# Designing an antibody against a Crp-type helix-turn-helix domain

An arginine on a target helix lies at the center of this site, within reach of both antibody chains. Its charged tip can form salt bridges, while its hydrocarbon stem offers a surface for packing. The target is a bacterial HTH crp-type domain-containing protein, and the binder is an antibody Fv.

Target sequence: MLLDFSALMSQKTLTCPCRMQVTANLMQDMAQQLLFFNTKVRILAQKRLRDRLKIYLQTLTPDEKDCYSLPYTRTELADFLCVDRSALSRELCRMRDEGILDFSGAKIHLLNPKFLYGWN

Starting Fv: VH: QVQLVQSGAEVKKPGASVKVSCKASGYTFTDYYMHWVRQAPGQGLEWMGYIATRYGITKYNEKFRGKATMTSDTSASTAYMELSSLRSDDTAVYYCARDDDDYYNALYWGQGTTVTVSS VL: DIVMTQSPSTLSASVGDRVTITCKASQDIDDFIAWYQQKPGKAPKLLISDSTKLASGVPSRFSGSGSGTEFTLTISSLQPDDFATYFCQQDKGLTWTFGQGTKLEIK

The two are predicted to dock like this:
Amino acid sequence: MLLDFSALMSQKTLTCPCRMQVTANLMQDMAQQLLFFNTKVRILAQKRLRDRLKIYLQTLTPDEKDCYSLPYTRTELADFLCVDRSALSRELCRMRDEGILDFSGAKIHLLNPKFLYGWN
Amino acid sequence: QVQLVQSGAEVKKPGASVKVSCKASGYTFTDYYMHWVRQAPGQGLEWMGYIATRYGITKYNEKFRGKATMTSDTSASTAYMELSSLRSDDTAVYYCARDDDDYYNALYWGQGTTVTVSS
Amino acid sequence: DIVMTQSPSTLSASVGDRVTITCKASQDIDDFIAWYQQKPGKAPKLLISDSTKLASGVPSRFSGSGSGTEFTLTISSLQPDDFATYFCQQDKGLTWTFGQGTKLEIK
């Protein structure tokens, strides 16, 4: 059964405040879980580690043009991507040597924007 | 199954050059780096460098800078290593090696190519 | 450059012995070390990645340990097939440095 978010919002504004809040909280929780699951499935469908990283970076809002602050330690990111921490470290070094990105701690600077938008 | 098949043994005179090939099969050639490692008779292993096959980007051990040139032909799934200005101390077995998916260590090795430089 | 120093250079042992080969790095390489076995006339064979992680098909009598600058390869009970030369290798920063090798000989 598909939920019609517009219909629920309309019904929420016309009925009691308690029902409106519960419905909004439920819709927000469901949307967040669907987004998380969709992202995870898209990542796990990729064979190559840098393709998994590409999809992950596409979900982030950059701090400034082509600069990203990650909410994960290296170990946490590796766990999220379902790869070994050492493999992630080596792949980031390979991508830096290839001129695709640079990194320092939790910050990533995308040096070749085509990595995210067309070319690998 | 991953295979790395290297070109045959070479005997060269000092001052000549040699180009060793490493033909890869059983995987997507451009997804992996190719490393070159040499072993002089009775000696240990020496890393010479790698080529990032997708972009042709190379990194050399400083000892071999100017001696070795690594290239690849992606349409032929073949990596090449050329040694110039051969000397008798370039006599060695030369291996190509591909990293693995999980830890990026040399899981797959070519059979080795013996290059003998007679003085 | 990171220098890898193996000890001993040659080790004599008997079938059934427990042997340990040590590798020291000139600087901290975390757990970015691998171990290889090589028999005469053959290409090296990967035994262990990341200090402790056994490669597929490698017998469980092989084990690795260590982090930082000191690492060991241990064979818990030598078999006849284990007499070979062993190399450690650092791979931090995508450059490789091999130790000089340890030749394991039958006593």

Every structure and effect described here comes from a computational prediction, not a measurement. Numbering is sequential along each chain, and antibody residues are always marked heavy or light.

Initially, that arginine, target Arg90, pairs with light Asp50 and light Asp91. One helical turn away, target Arg94 pairs with heavy Asp99.

## The surroundings of target Arg90

Design 1 changes heavy arginine 54 to tyrosine, heavy aspartate 102 to tyrosine, heavy tyrosine 104 to methionine and light phenylalanine 32 to methionine. Heavy Arg54 touches target Asn120 near the like-charged Arg48, and heavy Asp102 grazes target Ala87. Heavy Tyr104 covers target Arg90, Glu91 and Arg94, hydrogen bonding to Glu91, while light Phe32 lies against target Ser86 and Arg90.

Predicted affinity increases greatly, and this becomes the current lead. Heavy Tyr102 rests against target Val83, Asp84 and Ala87, hydrogen bonds to Asp84's side chain and backbone, and uses its own backbone to bond to Arg90. Heavy Met104 retains contact with target Arg90 and light Met32 with target Ser86, while heavy Tyr54 has no consistent partner. The network around heavy Tyr102 and relief of charge repulsion may both contribute, but neither is isolated.

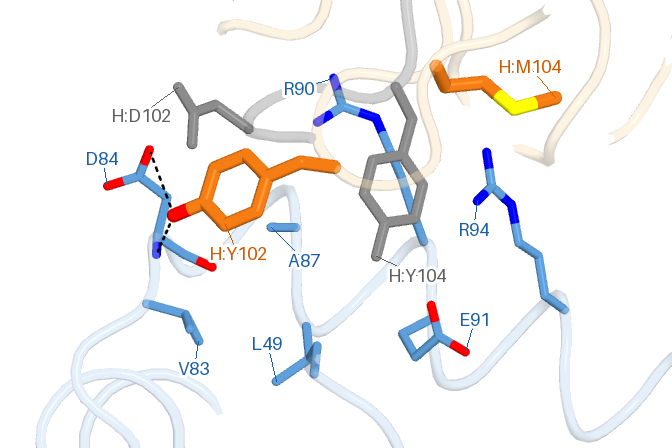
Heavy tyrosine 104 to methionine and heavy aspartate 102 to tyrosine near target Asp84, Arg90 and Arg94, with old side chains gray, new ones orange and target residues blue. Only one of the repeated predictions is pictured each time, with dashes for its possible hydrogen bonds; only those that persist from model to model count as bonds in the text.

Design 2 changes heavy aspartate 31 to glycine, heavy tyrosine 55 to tryptophan, heavy aspartate 100 to glycine and light aspartate 30 to serine. The original residues respectively pair with target Arg48, contact Glu98, graze Arg94 and pair with Arg85. Predicted binding is sharply reduced, and no reliable complex emerges, perhaps because two salt bridges are removed.

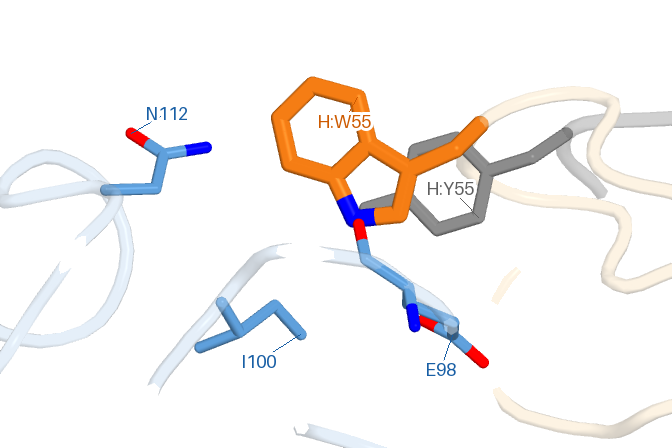
Heavy tyrosine 55 to tryptophan near target Glu98, Ile100 and Asn112.

Design 3 changes heavy aspartate 101 to serine, light lysine 53 to isoleucine, light aspartate 91 to glutamate and light leucine 94 to glycine. The first bonds through its backbone to target Arg94, the next two pair with target Asp84 and Arg90, and the leucine covers target Arg90, Cys93 and Arg94. The set is predicted to be very harmful. Its placement is uncertain, though lost packing and charge pairing are plausible causes.

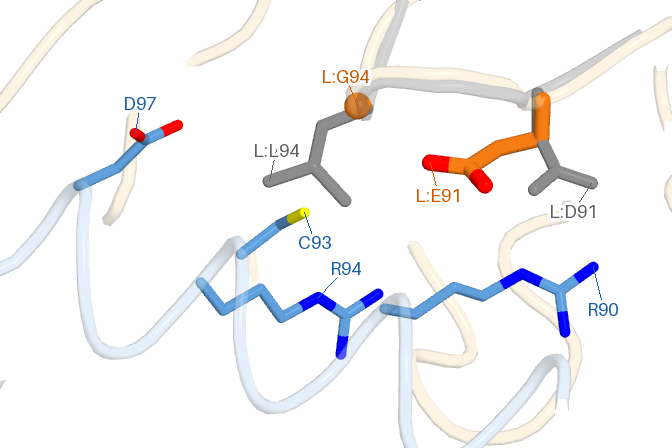
Light leucine 94 to glycine and light aspartate 91 to glutamate, overlaid on the lead's pose near target Arg90, Cys93 and Arg94.

Design 4 changes only light aspartate 91 to isoleucine, replacing a salt bridge partner of target Arg90. Predicted binding is improved, and the mutation joins the current lead. Light Ile91 scarcely reaches that arginine, but light Met32 now meets it, and heavy Met104 extends over target Glu91 and Arg94. Since light Asp50 already balances the arginine, a second carboxylate may cost more to bury than it repays.

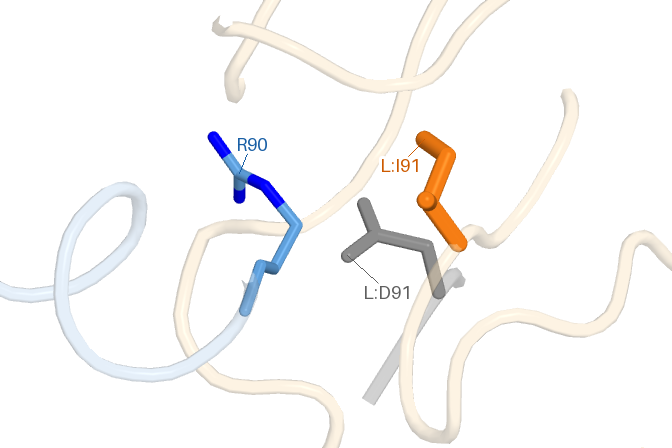
Light aspartate 91 to isoleucine beside target Arg90.

## The heavy loops along the target helix

Design 5 changes heavy tyrosine 54 to lysine, heavy aspartate 101 to serine, heavy tyrosine 102 to arginine and light leucine 94 to phenylalanine. In the current lead, these respectively brush target Asn120, pair with Arg48, grip Asp84 and cover the Cys93 region. Predicted affinity decreases steeply. With no dependable structure, disruption around target Asp84 is only one possible explanation.

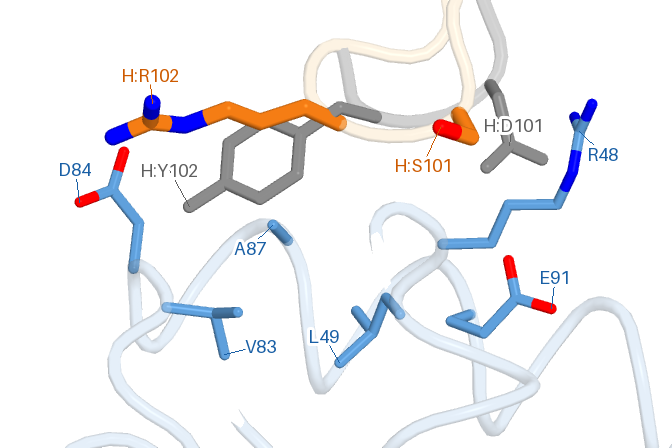
Heavy tyrosine 102 to arginine and heavy aspartate 101 to serine near target Arg48, Asp84 and Glu91.

Design 6 makes four heavy mutations: tyrosine 50 to phenylalanine, tyrosine 54 to phenylalanine, isoleucine 57 to leucine and tyrosine 103 to aspartate. The first two residues skim target Asp97 and Asn120, the third contacts Glu98, and the fourth bonds through its backbone to Arg90. The combination is predicted to be strongly harmful and leaves the docking unresolved. The aspartate is the most drastic chemical change, but its share is unknown.

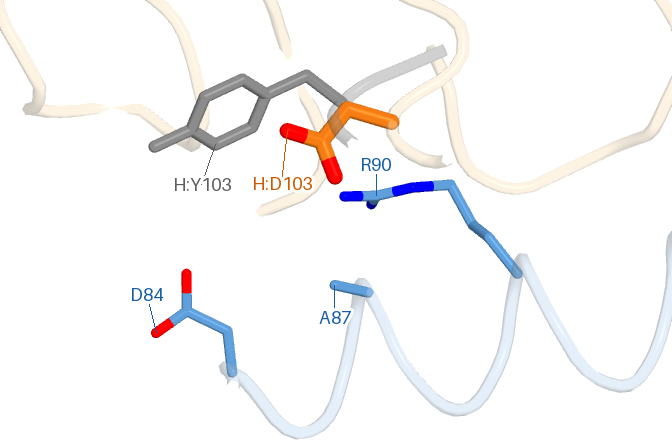
Heavy tyrosine 103 to aspartate, overlaid on the lead's pose near target Asp84, Ala87 and Arg90.

Design 7 changes heavy isoleucine 57 to lysine, heavy aspartate 99 to leucine, heavy tyrosine 103 to glutamate and light isoleucine 91 to tyrosine. The first touches target Glu98, the second pairs with Arg94, and the others adjoin Arg90. Predicted binding is greatly reduced, without a credible pose. Depriving target Arg94 of its acidic partner may contribute.

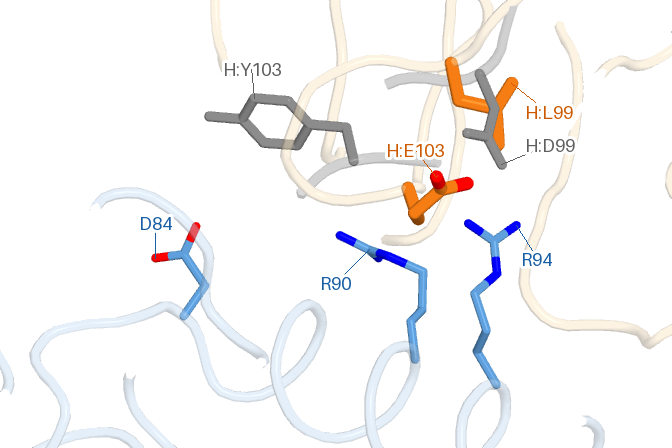
Heavy tyrosine 103 to glutamate and heavy aspartate 99 to leucine, overlaid on the lead's pose near target Asp84, Arg90 and Arg94.

Design 8 changes heavy methionine 104 to histidine, where the methionine spans target Arg90, Glu91 and Arg94. Predicted affinity decreases. Histidine touches both arginines and hydrogen bonds to Glu91, but heavy Tyr103 and light Leu94 lose contacts with target Arg90. A flexible, nonpolar chain may accommodate these neighbors better than a rigid, polar ring.

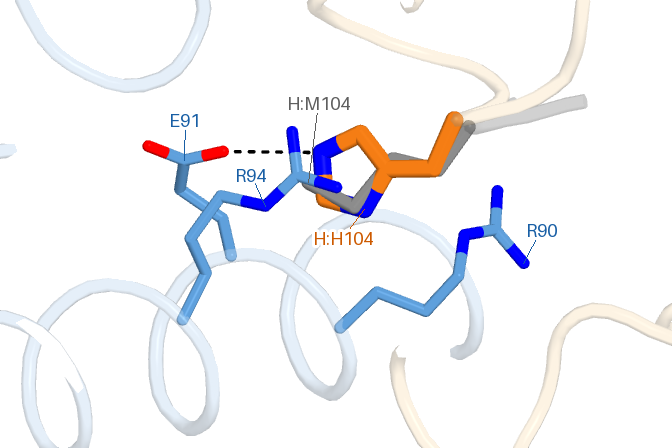
Heavy methionine 104 to histidine among target Arg90, Glu91 and Arg94.

Design 9 changes heavy tyrosine 54 to histidine, heavy isoleucine 57 to leucine, heavy tyrosine 102 to phenylalanine and light aspartate 31 to isoleucine. The first two lie by target Asn120 and Glu98, and the others hydrogen bond to target Asp84 and Ser86. Predicted binding is much reduced, and the geometry is unreliable. Phenylalanine and isoleucine cannot supply those side-chain hydrogen bonds, which may matter.

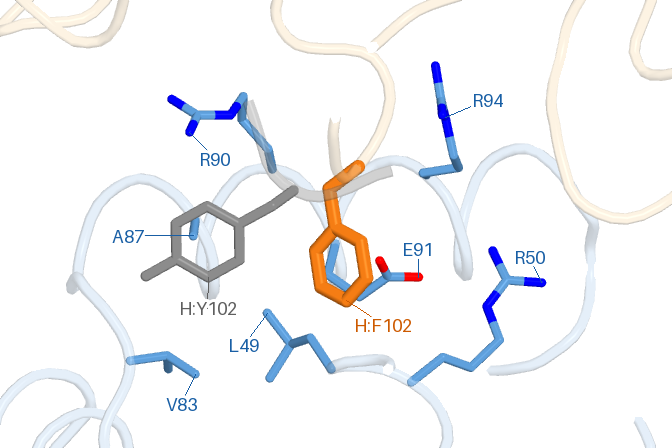
Heavy tyrosine 102 to phenylalanine, overlaid on the lead's pose near target Val83, Ala87 and Arg90.

Design 10 changes heavy aspartate 101 to proline, heavy tyrosine 103 to tryptophan, light aspartate 31 to tyrosine and light aspartate 50 to proline. The originals make polar contacts with target Arg48, Arg90, Ser86 and Arg90, respectively. Together the mutations are predicted to be very harmful. No convincing arrangement appears, and the prolines may distort their loops as well as remove salt bridges.

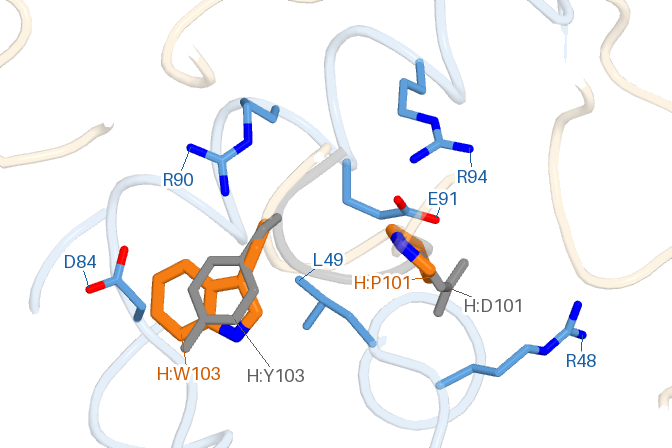
Heavy aspartate 101 to proline and heavy tyrosine 103 to tryptophan near target Arg48, Asp84 and Arg90.

## Target Arg94 and the Asp84 loop

Design 11 changes heavy alanine 52 to serine, heavy glycine 56 to aspartate, heavy aspartate 99 to glutamate and light lysine 92 to methionine. Only heavy Asp99 has a consistent partner, target Arg94. The set is predicted to be helpful, and all four mutations enter the current lead. Heavy Glu99 keeps the salt bridge, and light Asp30 regains one with target Arg85, while some packing at target Arg48 and Glu98 disappears. These contacts do not clearly explain the gain.

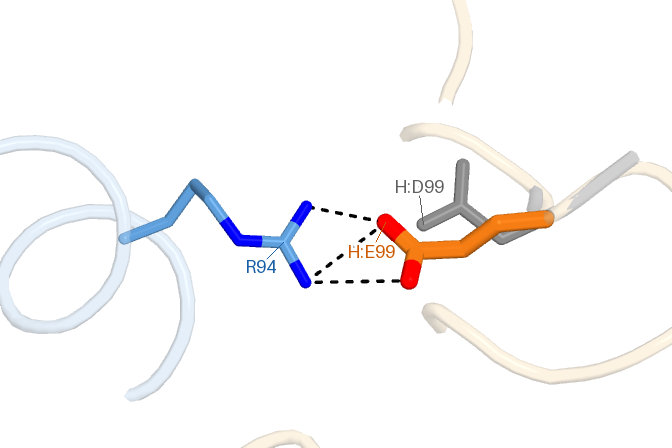
Heavy aspartate 99 to glutamate beside target Arg94.

Design 12 changes heavy tyrosine 55 to histidine, heavy tyrosine 102 to histidine, light isoleucine 91 to tyrosine and light leucine 94 to tyrosine. The heavy residues contact target Glu98 and the Asp84 loop, and the light residues flank target Arg90. Predicted affinity decreases sharply, with no trustworthy placement. Crowding and lost hydrogen bonds are both possible.

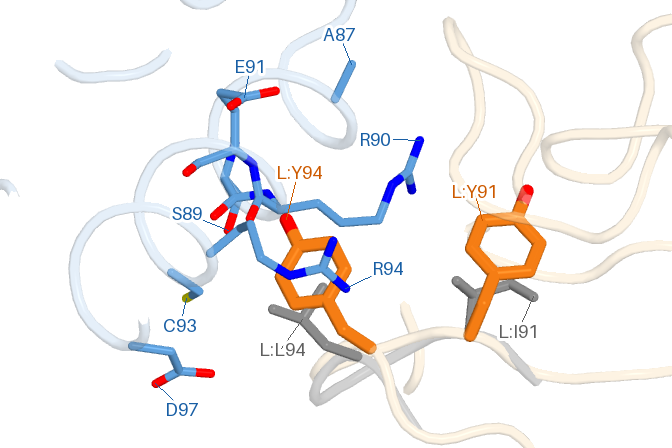
Light leucine 94 to tyrosine and light isoleucine 91 to tyrosine, overlaid on the lead's pose near target Arg90, Cys93 and Arg94.

Design 13 changes heavy tyrosine 102 to histidine alone, at the residue linking target Val83, Asp84, Ala87 and Arg90. Predicted binding is greatly reduced. Histidine retains only packing against Asp84, and the antibody shifts, losing contacts at target Ser86, Arg94 and Glu98. The shorter side chain probably cannot reproduce the hydrogen bonds with which tyrosine holds the interface in register.

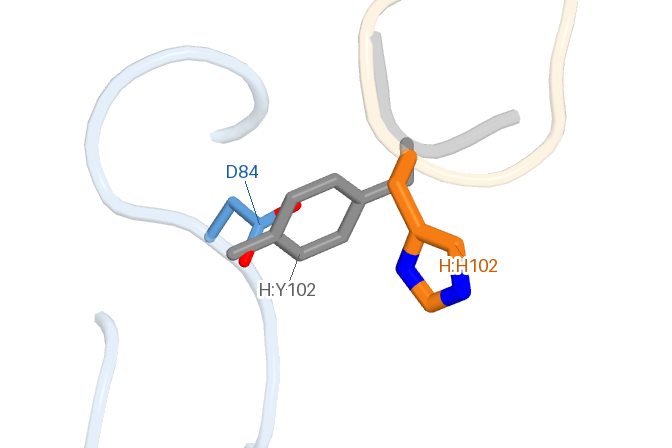
Heavy tyrosine 102 to histidine beside target Asp84, with the lead overlaid on the variant's pose.

## The interface rim and the third heavy loop

Design 14 changes heavy tyrosine 103 to glutamate, heavy methionine 104 to tryptophan, light aspartate 30 to tryptophan and light aspartate 50 to glutamate. Light Asp30 pairs with target Arg85, and the other three contact target Arg90. This combination is predicted to be strongly harmful. The complex is poorly defined, but added bulk and rearranged charges could disturb both arginines.

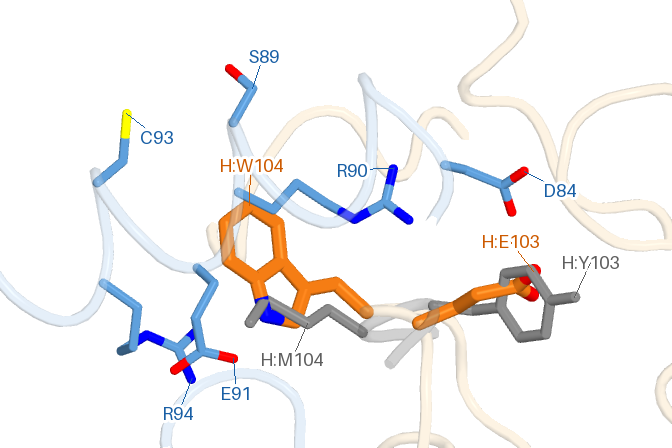
Heavy methionine 104 to tryptophan and heavy tyrosine 103 to glutamate, overlaid on the lead's pose near target Arg90, Glu91 and Arg94.

Design 15 changes heavy tyrosine 54 to arginine, heavy isoleucine 57 to glycine, heavy tyrosine 102 to aspartate and light methionine 32 to tyrosine. The first has no regular partner, while the others meet target Glu98, the Asp84 loop, and Ser86 with Arg90. Predicted affinity decreases greatly and the orientation is uncertain, consistent with a dependence on heavy Tyr102.

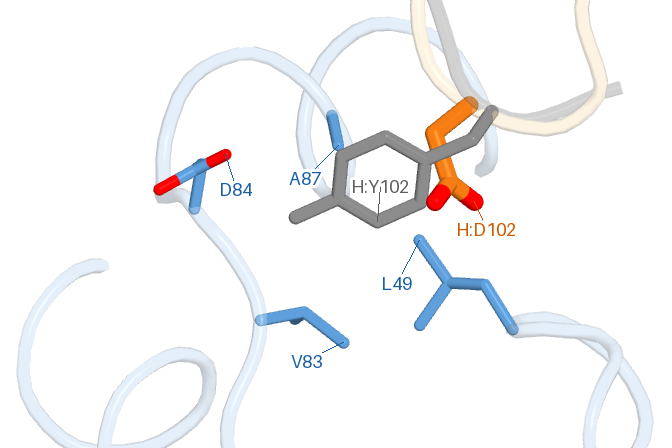
Heavy tyrosine 102 to aspartate, overlaid on the lead's pose near target Val83, Asp84 and Ala87.

Design 16 changes heavy tyrosine 33 to tryptophan, light aspartate 30 to glutamine, light aspartate 31 to asparagine and light aspartate 50 to glutamine. The tyrosine touches target Arg94 and bonds to Glu98, while the aspartates engage target Arg85, Ser86 and Arg90. Predicted binding is severely reduced. The antibody docks differently, with heavy Trp33 against target Asp102, Phe103, Ser104, Lys107 and His109, and the three new amides disengaged. Removing three negative charges may weaken attraction to the arginine-rich site.

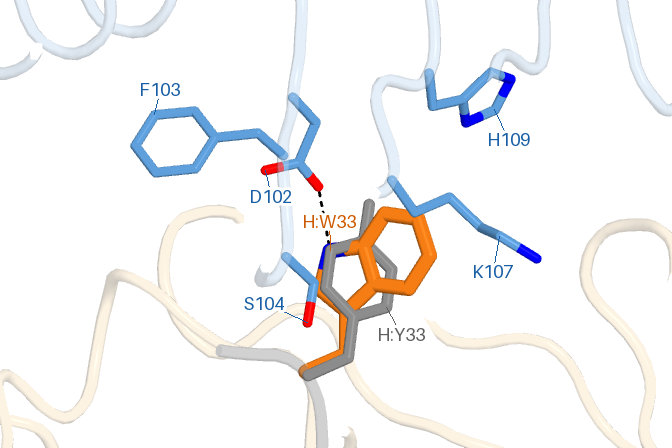
Heavy tyrosine 33 to tryptophan near target Asp102, Phe103 and Ser104, with the lead overlaid on the variant's pose.

Design 17 changes heavy aspartate 101 to glycine, heavy tyrosine 102 to glutamate, heavy methionine 104 to histidine and light isoleucine 33 to valine. The heavy residues respectively skim target Arg48 and Glu91, grip the Asp84 loop and cover the Arg90 helix, while light Ile33 makes no lasting contact. Predicted affinity decreases steeply, without a settled pose. Changes at heavy 102 and 104 are likely contributors, since each position is sensitive on its own.

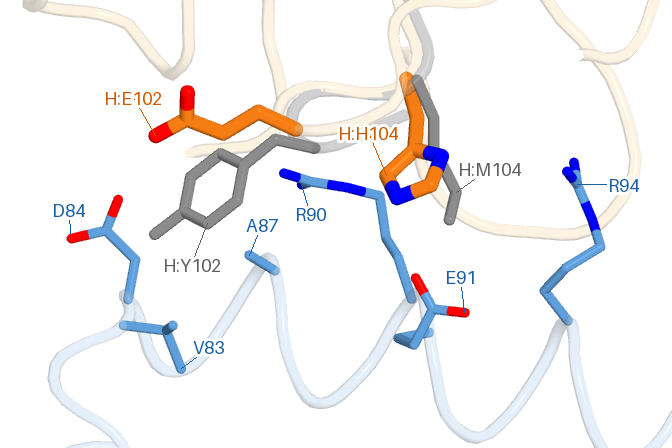
Heavy tyrosine 102 to glutamate and heavy methionine 104 to histidine, overlaid on the lead's pose near target Asp84, Arg90 and Arg94.

## The whole interface

Design 11 is the best overall, carrying the mutations of designs 1 and 4 along with its own. Its predicted binding is greatly improved over the start, and its interface is modelled with moderate confidence.

Final Fv: VH: QVQLVQSGAEVKKPGASVKVSCKASGYTFTDYYMHWVRQAPGQGLEWMGYISTYYDITKYNEKFRGKATMTSDTSASTAYMELSSLRSDDTAVYYCAREDDYYMNALYWGQGTTVTVSS VL: DIVMTQSPSTLSASVGDRVTITCKASQDIDDMIAWYQQKPGKAPKLLISDSTKLASGVPSRFSGSGSGTEFTLTISSLQPDDFATYFCQQIMGLTWTFGQGTKLEIK

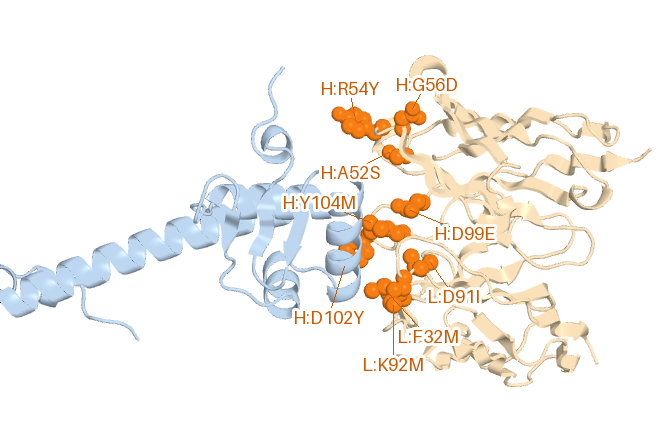
The final complex, with the target pale blue, the antibody pale orange and side chains that differ from the start as orange spheres.

The predictions favor tyrosine at heavy 102 to pack against and hydrogen bond to the target's Asp84 loop, flexible methionine at heavy 104 across its helix, and nonpolar isoleucine over aspartate at light 91. Single mutations support all three preferences.

With less direct support, they favor an acidic partner for each target arginine in the interface: heavy 31 for Arg48, light 30 for Arg85, light 50 for Arg90 and heavy 99 for Arg94. Light Met32 and light Leu94 add nonpolar packing, heavy Tyr33 and light Asp31 supply hydrogen bonds, and light Lys53 pairs with target Asp84. The predictions disfavor histidine at heavy 102 or 104 and, once this network is in place, replacing several of its contact residues at once.